Designing an antibody Fv against PqqD

The target is coenzyme PQQ synthesis protein D (PqqD) from Actinomycetes: MRVHASPGVSAAILADGSLVLTSELTGSNYQYSSVNAAMWIALRQHGGDCDAAANMLAVVWGADPVNARADMEMWAEELCDAGLVHIGC

The starting design, numbered sequentially along each chain, is: VH: EVQLLESGGGLEQPGGSLRLSCVVSGFTVNEYWMNWVRQAPGKGLEWVAIILRRGGSTYHADSVKGRFTISRDDSKNTLFLQMNNLRAEDTAVYYCTTLHHSIARPETNFWGQGTLVTVSS VL: DIVMTQSPLSLPVSPGEPASISCRSTQSLVAAGGDGLDWYLQKPGQSPQLLIYLGSNRFSGVPDRFSGSGSGTYFTLKISRVEAEDFGVYYCVQTFSVPFTFGQGTKLEIK

Backbone model:
Amino acid sequence: MRVHASPGVSAAILADGSLVLTSELTGSNYQYSSVNAAMWIALRQHGGDCDAAANMLAVVWGADPVNARADMEMWAEELCDAGLVHIGC
Amino acid sequence: EVQLLESGGGLEQPGGSLRLSCVVSGFTVNEYWMNWVRQAPGKGLEWVAIILRRGGSTYHADSVKGRFTISRDDSKNTLFLQMNNLRAEDTAVYYCTTLHHSIARPETNFWGQGTLVTVSS
Amino acid sequence: DIVMTQSPLSLPVSPGEPASISCRSTQSLVAAGGDGLDWYLQKPGQSPQLLIYLGSNRFSGVPDRFSGSGSGTYFTLKISRVEAEDFGVYYCVQTFSVPFTFGQGTKLEIK
């Protein structure tokens, strides 16, 4: 699964570590946890490759890489439902 | 009208196999994350497996990993659970369900009636 | 794995009385639009039915005597006045992270 931000989407990391995604096209503003902020950064660092991003986060967190991939893919699908990303399979 | 109809449960011996089916109507089986959830007699609910909408990635509980496989056939609008190397602790009612709920998809809570699997020597 | 702990496990009440059930997670469930915590009721011989989703949102058709509150790691389901149809087993579930995990259940029963 490869994930790319939709046109007009911007990201900000707040002082508390949370992620805000804003769609300039829809005017929508979504706030996510610091866990999701780390996922977003990992996706950006790996060209939107969910498997690569999740594997890196699993190492950093000492977590099960299979569960990290599941969580990444579920979150990517939620972002797609909100119009914030496109998913290329 | 949404309907989820499980079938394929029954009595089996340890080490045996069963295939559960969940026929979906009222929505397309790939529109939502689909799950199997089980409940042993007199016990609580236990998540078993999920299949995601996009790409069809699957994930399973550790208790069934390597033995059970969730799948779907979009042309038949049907969810499956292939259950191999059955154990007594797999005895339960098995539900197919959307389970997951998000603000973007608030209508996505559907459950079947369940199908009983009994694994006994 | 996120462990969900319900309290109490058995709750005898008389019809017309209030009831309160708690659920605690071993990790924060904060997500967009609410917390990744849902409440279900399972009546005898029936499939589970959704009451509250994302911590505090009533599902369609659920009476307003049901309310969910809390955030992060601690959540409460309240019934302002218990009705005859409310008896059964209540479950919390987190669908925030795989594997999805349920609380042990709270049996609401006639006192």

All structures and binding changes here are computed predictions, and none has been confirmed by measurement.

What is the predicted effect on binding of VH A104F with VL A31Y? Positive, and both edits carry forward. In CDR-H3, Ala104 meets only the target's Asp81, while phenylalanine also reaches Tyr30 and Ala82. In CDR-L1, Ala31 has no stable contact, while tyrosine lies against the target's Tyr32, Trp75 and Glu78. It also hydrogen-bonds to Glu78, as VH His100 stops doing so. The rings plausibly bury more surface, but this variant cannot divide the credit.

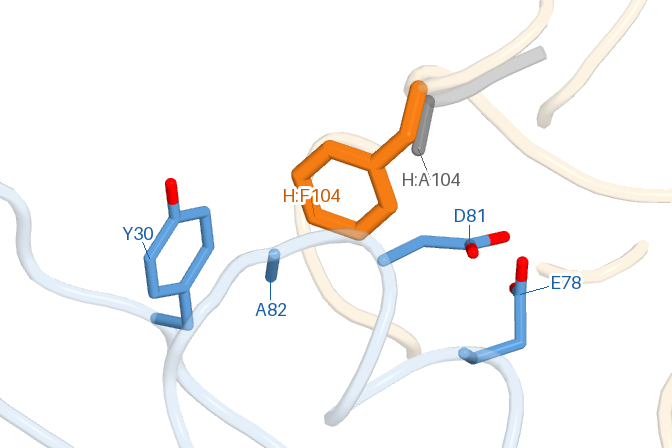
VH A104F, with the old side chain gray, the new one orange, and the target's Tyr30, Glu78, Asp81 and Ala82 blue. Here and below, any dashes link polar atoms that lie close in one sampled model; some don't hold up in repeat predictions, and the text doesn't count them.

Is the VL V30L variant predicted to bind better than, worse than or the same as the best design so far? About the same, so valine stays. This CDR-L1 residue grazes the target's Ser33 and Asn36, and leucine grazes only Ser33. Such a peripheral position probably contributes little.

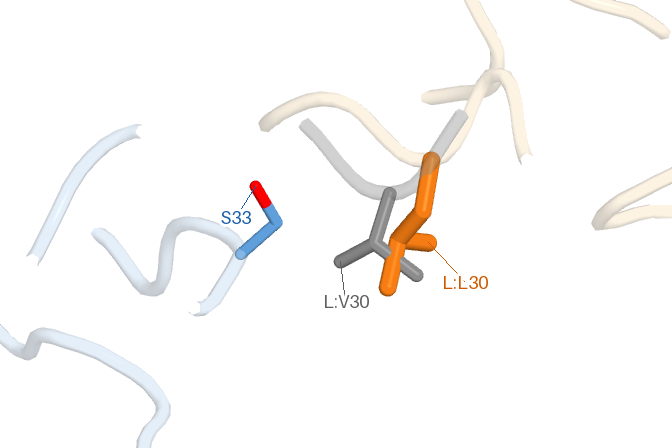
VL V30L near the target's Ser33.

Is VL F100Y expected to strengthen binding? No, it probably weakens it greatly, and it is dropped. Phe100 in CDR-L3 rests against the target's Met74. Tyrosine gives that up for a hydrogen bond to Asn67, and the binder shifts position. The added hydroxyl seems ill suited to this nonpolar contact.

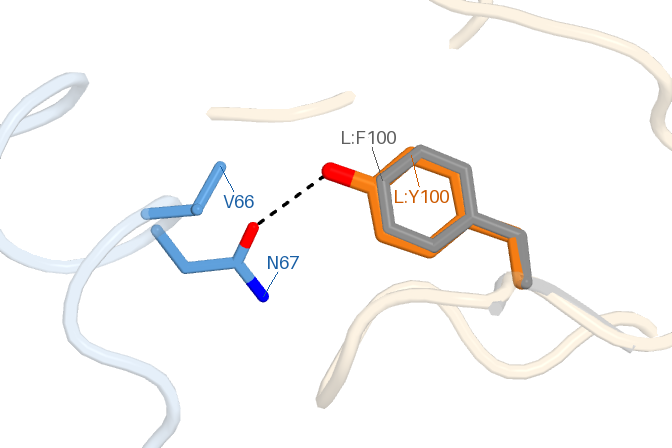
VL F100Y near the target's Val66 and Asn67, with the old binder superimposed on the new pose.

What do VH R105N and VL V98I do to predicted binding? They weaken it, and neither is kept. Arg105 in CDR-H3 forms a salt bridge with the target's Asp81, which neutral asparagine merely brushes. In CDR-L3, isoleucine keeps valine's contacts with the target's Ala70, Asp71 and Met74. The lost charge pair is the likelier cause, though the edits are not separated.

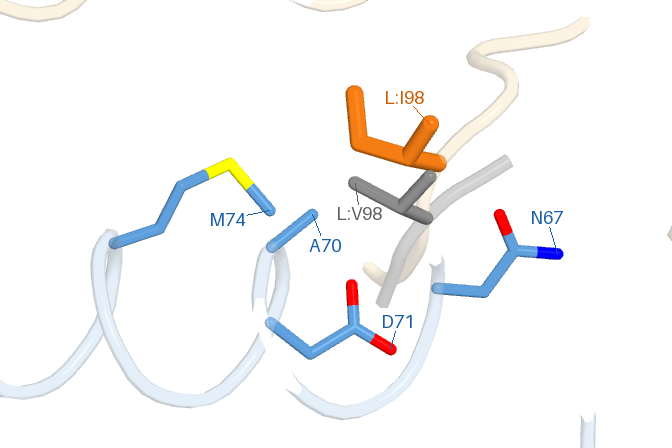
VL V98I beside the target's Asn67, Ala70, Asp71 and Met74.

How does VH Y59H with VH F104M compare with the best design so far? Predicted binding is worse, so both are discarded. Histidine in CDR-H2 keeps tyrosine's contacts with the target's Val66 and Ala70, but loses Arg69 and a hydrogen bond to Glu73. Methionine meets the same residues as Phe104, perhaps less snugly. CDR-L1 also loses contacts, and either edit could be responsible.

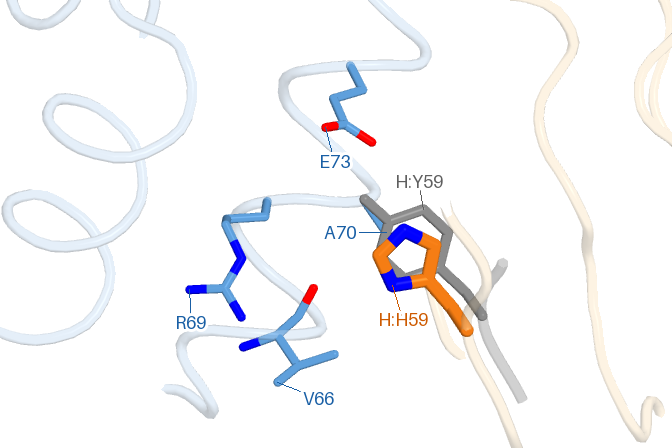
VH Y59H beside the target's Val66, Arg69, Ala70 and Glu73.

Is VL V98K likely to improve modelled binding? No, it comes out far worse, and valine stays. Lysine gains a salt bridge with the target's Asp71 and still meets Met74, but loses the Ala70 contact and the backbone hydrogen bond to Asp71. A long, charged side chain apparently fits poorly here, even with an acid nearby.

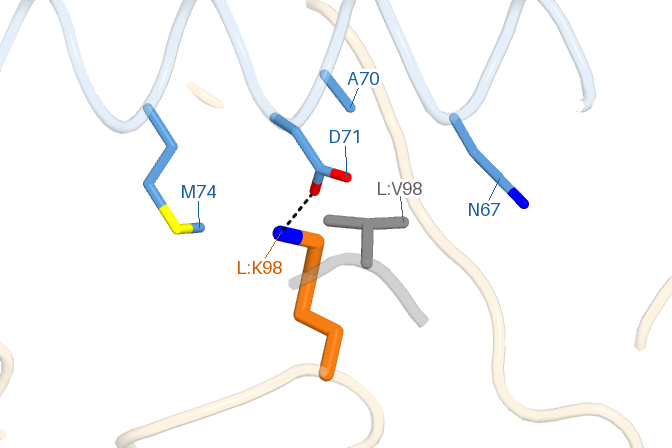
VL V98K beside the target's Asn67, Ala70, Asp71 and Met74.

What is the predicted effect of VH S102I? Negative, so it is set aside. Ser102 in CDR-H3 sits against the target's Glu78 and hydrogen-bonds to it. Isoleucine has no hydroxyl and hardly reaches Glu78, and nearby VH Arg105 loses its salt bridge. A small polar residue seems to suit this acidic neighbor.

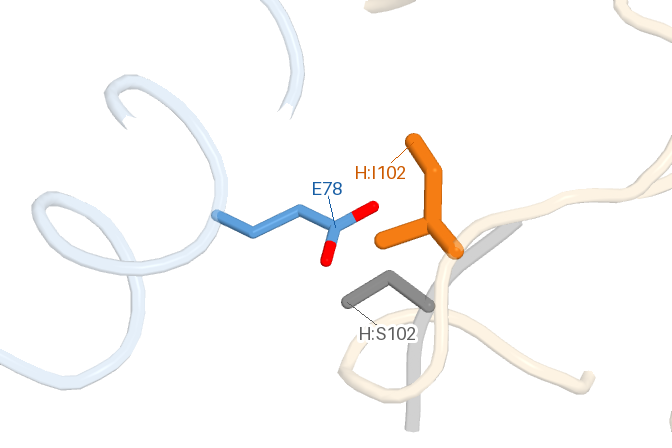
VH S102I beside the target's Glu78.

Should VH L52Y bind better, worse or the same? Far worse, by prediction, so leucine remains. Leu52 in CDR-H2 lies against the target's Glu73 and Met74. Tyrosine keeps both and adds contact with Ala70, including a hydrogen bond to its backbone. However, VH Lys65 and Arg105 lose their salt bridges to the target's Asp64 and Asp81, suggesting that the bulky ring disturbs the wider fit.

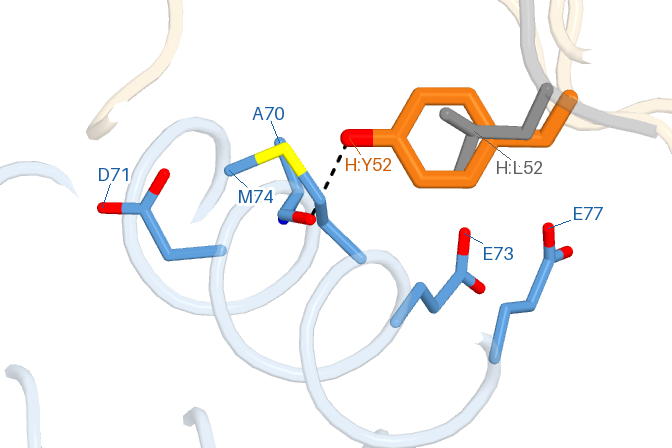
VH L52Y among the target's Ala70, Asp71, Glu73, Met74 and Glu77.

Is VH S57T expected to tighten binding? No, it probably weakens it sharply, and it is not kept. Threonine preserves this CDR-H2 serine's hydrogen bond to the target's Glu73 and presses closer against that residue, while VL Tyr31 loses the target's Tyr32. The contacts do not explain so large a drop.

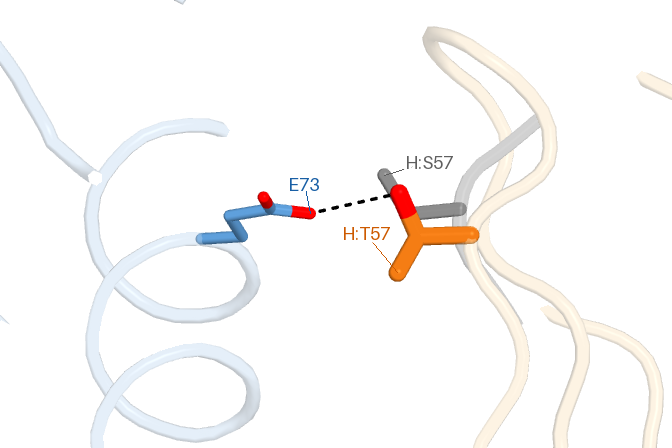
VH S57T beside the target's Glu73.

What effect is VL Y31T predicted to have? A roughly neutral one, and tyrosine stays. Threonine makes no lasting contact, giving up the target's Tyr32, Trp75 and Glu78 at little apparent cost. This hints that VH Phe104 supplies more of the first variant's gain.

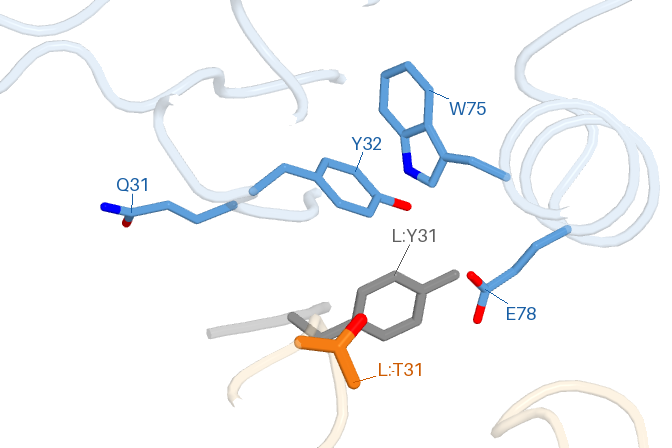
VL Y31T near the target's Gln31, Tyr32, Trp75 and Glu78.

Does VL S97K come out better, worse or level in predicted binding? Worse, so serine stays. Ser97 in CDR-L3 hydrogen-bonds to the target's Asp71, whereas lysine lies against it with neither that bond nor a salt bridge. The short hydroxyl side chain probably has the more suitable reach.

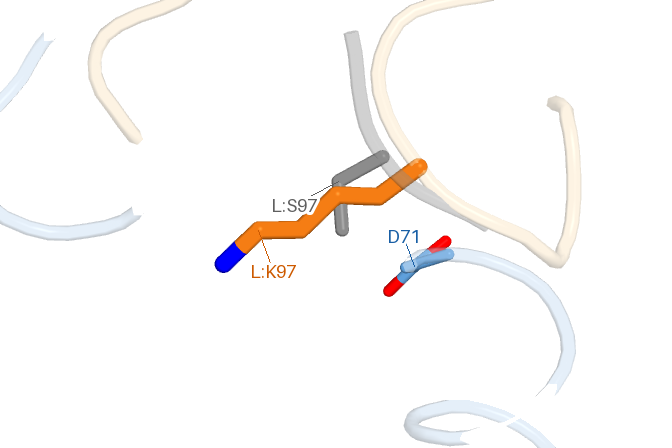
VL S97K beside the target's Asp71.

Is VH Y59V likely to strengthen modelled binding? Yes, and it joins the best design so far. Valine gives up tyrosine's close contacts and Glu73 hydrogen bond, only skimming the target's Val66, Asn67 and Ala70. Elsewhere in CDR-H2, however, Leu52 reaches the target's Ala70, Arg54 reaches Met1, and the Gly55 backbone hydrogen-bonds to Glu73. Removing the ring may let the loop settle closer. VH Asp62 also leaves the like-charged target residue Asp64.

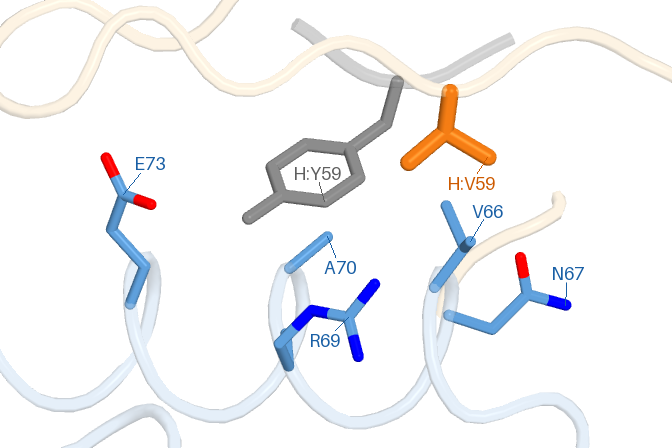
VH Y59V near the target's Val66, Asn67, Arg69, Ala70 and Glu73.

What is the computed effect of VH V59Y with VH F104A? Negative, so both reversions are dropped. Tyrosine regains its hydrogen bond to the target's Glu73, but the new CDR-H2 contacts vanish. Alanine keeps the target's Asp81 and loses Tyr30 and Ala82. Both changes may contribute, in unknown shares.

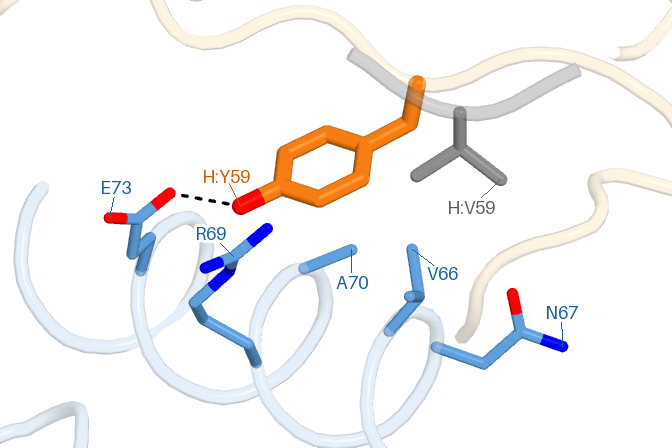
VH V59Y near the target's Val66, Asn67, Arg69, Ala70 and Glu73.

Is VH G55R predicted to be better than, worse than or equal to the best design so far? Better, and it carries forward. Glycine offers only a backbone hydrogen bond to the target's Glu73. Arginine forms salt bridges with Asp51 and Glu73 and takes over the Met1 contact from VH Arg54. Its length and positive charge appear to suit this acidic patch.

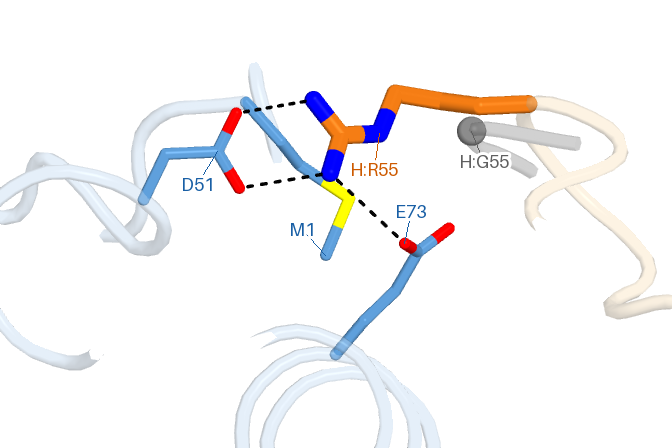
VH G55R beside the target's Met1, Asp51 and Glu73.

Are VH L99F and VL V30L together expected to strengthen binding? No, they are probably neutral, and neither is kept. Position 99 in CDR-H3 has no consistent target contact with either side chain. VL Leu30 now rests against the target's Tyr32 and Ser33, where valine only brushes Ser33, but no net benefit follows.

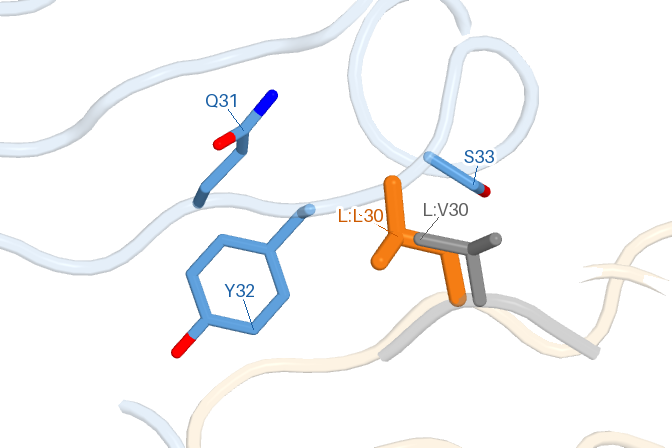
VL V30L near the target's Gln31, Tyr32 and Ser33.

The best design overall carries VH G55R, Y59V and A104F with VL A31Y, and is predicted to bind far better than the start, with a confidently modelled interface: VH: EVQLLESGGGLEQPGGSLRLSCVVSGFTVNEYWMNWVRQAPGKGLEWVAIILRRRGSTVHADSVKGRFTISRDDSKNTLFLQMNNLRAEDTAVYYCTTLHHSIFRPETNFWGQGTLVTVSS VL: DIVMTQSPLSLPVSPGEPASISCRSTQSLVYAGGDGLDWYLQKPGQSPQLLIYLGSNRFSGVPDRFSGSGSGTYFTLKISRVEAEDFGVYYCVQTFSVPFTFGQGTKLEIK

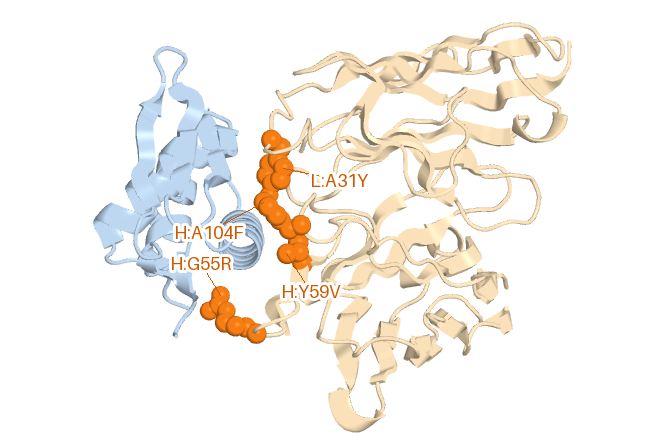
The final complex, with the target pale blue, the binder pale orange and side chains that differ from the start as orange spheres.

For this target, the predictions favor nonpolar contact around Met74, ringed by partners for its acids. VH Trp33, VH Leu52 and VL Phe100 cover Met74, with compact VL Val98 nearby. VH Arg53, Arg55 and Arg105 pair with the target's Asp51, Glu73, Glu77 and Asp81. Serine is preferred at VH 57, VH 102 and VL 97, near the target's Glu73, Glu78 and Asp71. The favored combination also has a small side chain at VH 59 and phenylalanine at VH 104, against the target's Tyr30, Asp81 and Ala82. VL 30 and 31 look more tolerant.

The predictions argue against tyrosine at VH 52 or VL 100, lysine at VL 97 or 98, isoleucine at VH 102 and even threonine at VH 57. A new hydrogen bond or salt bridge seems to help only when the surrounding fit survives.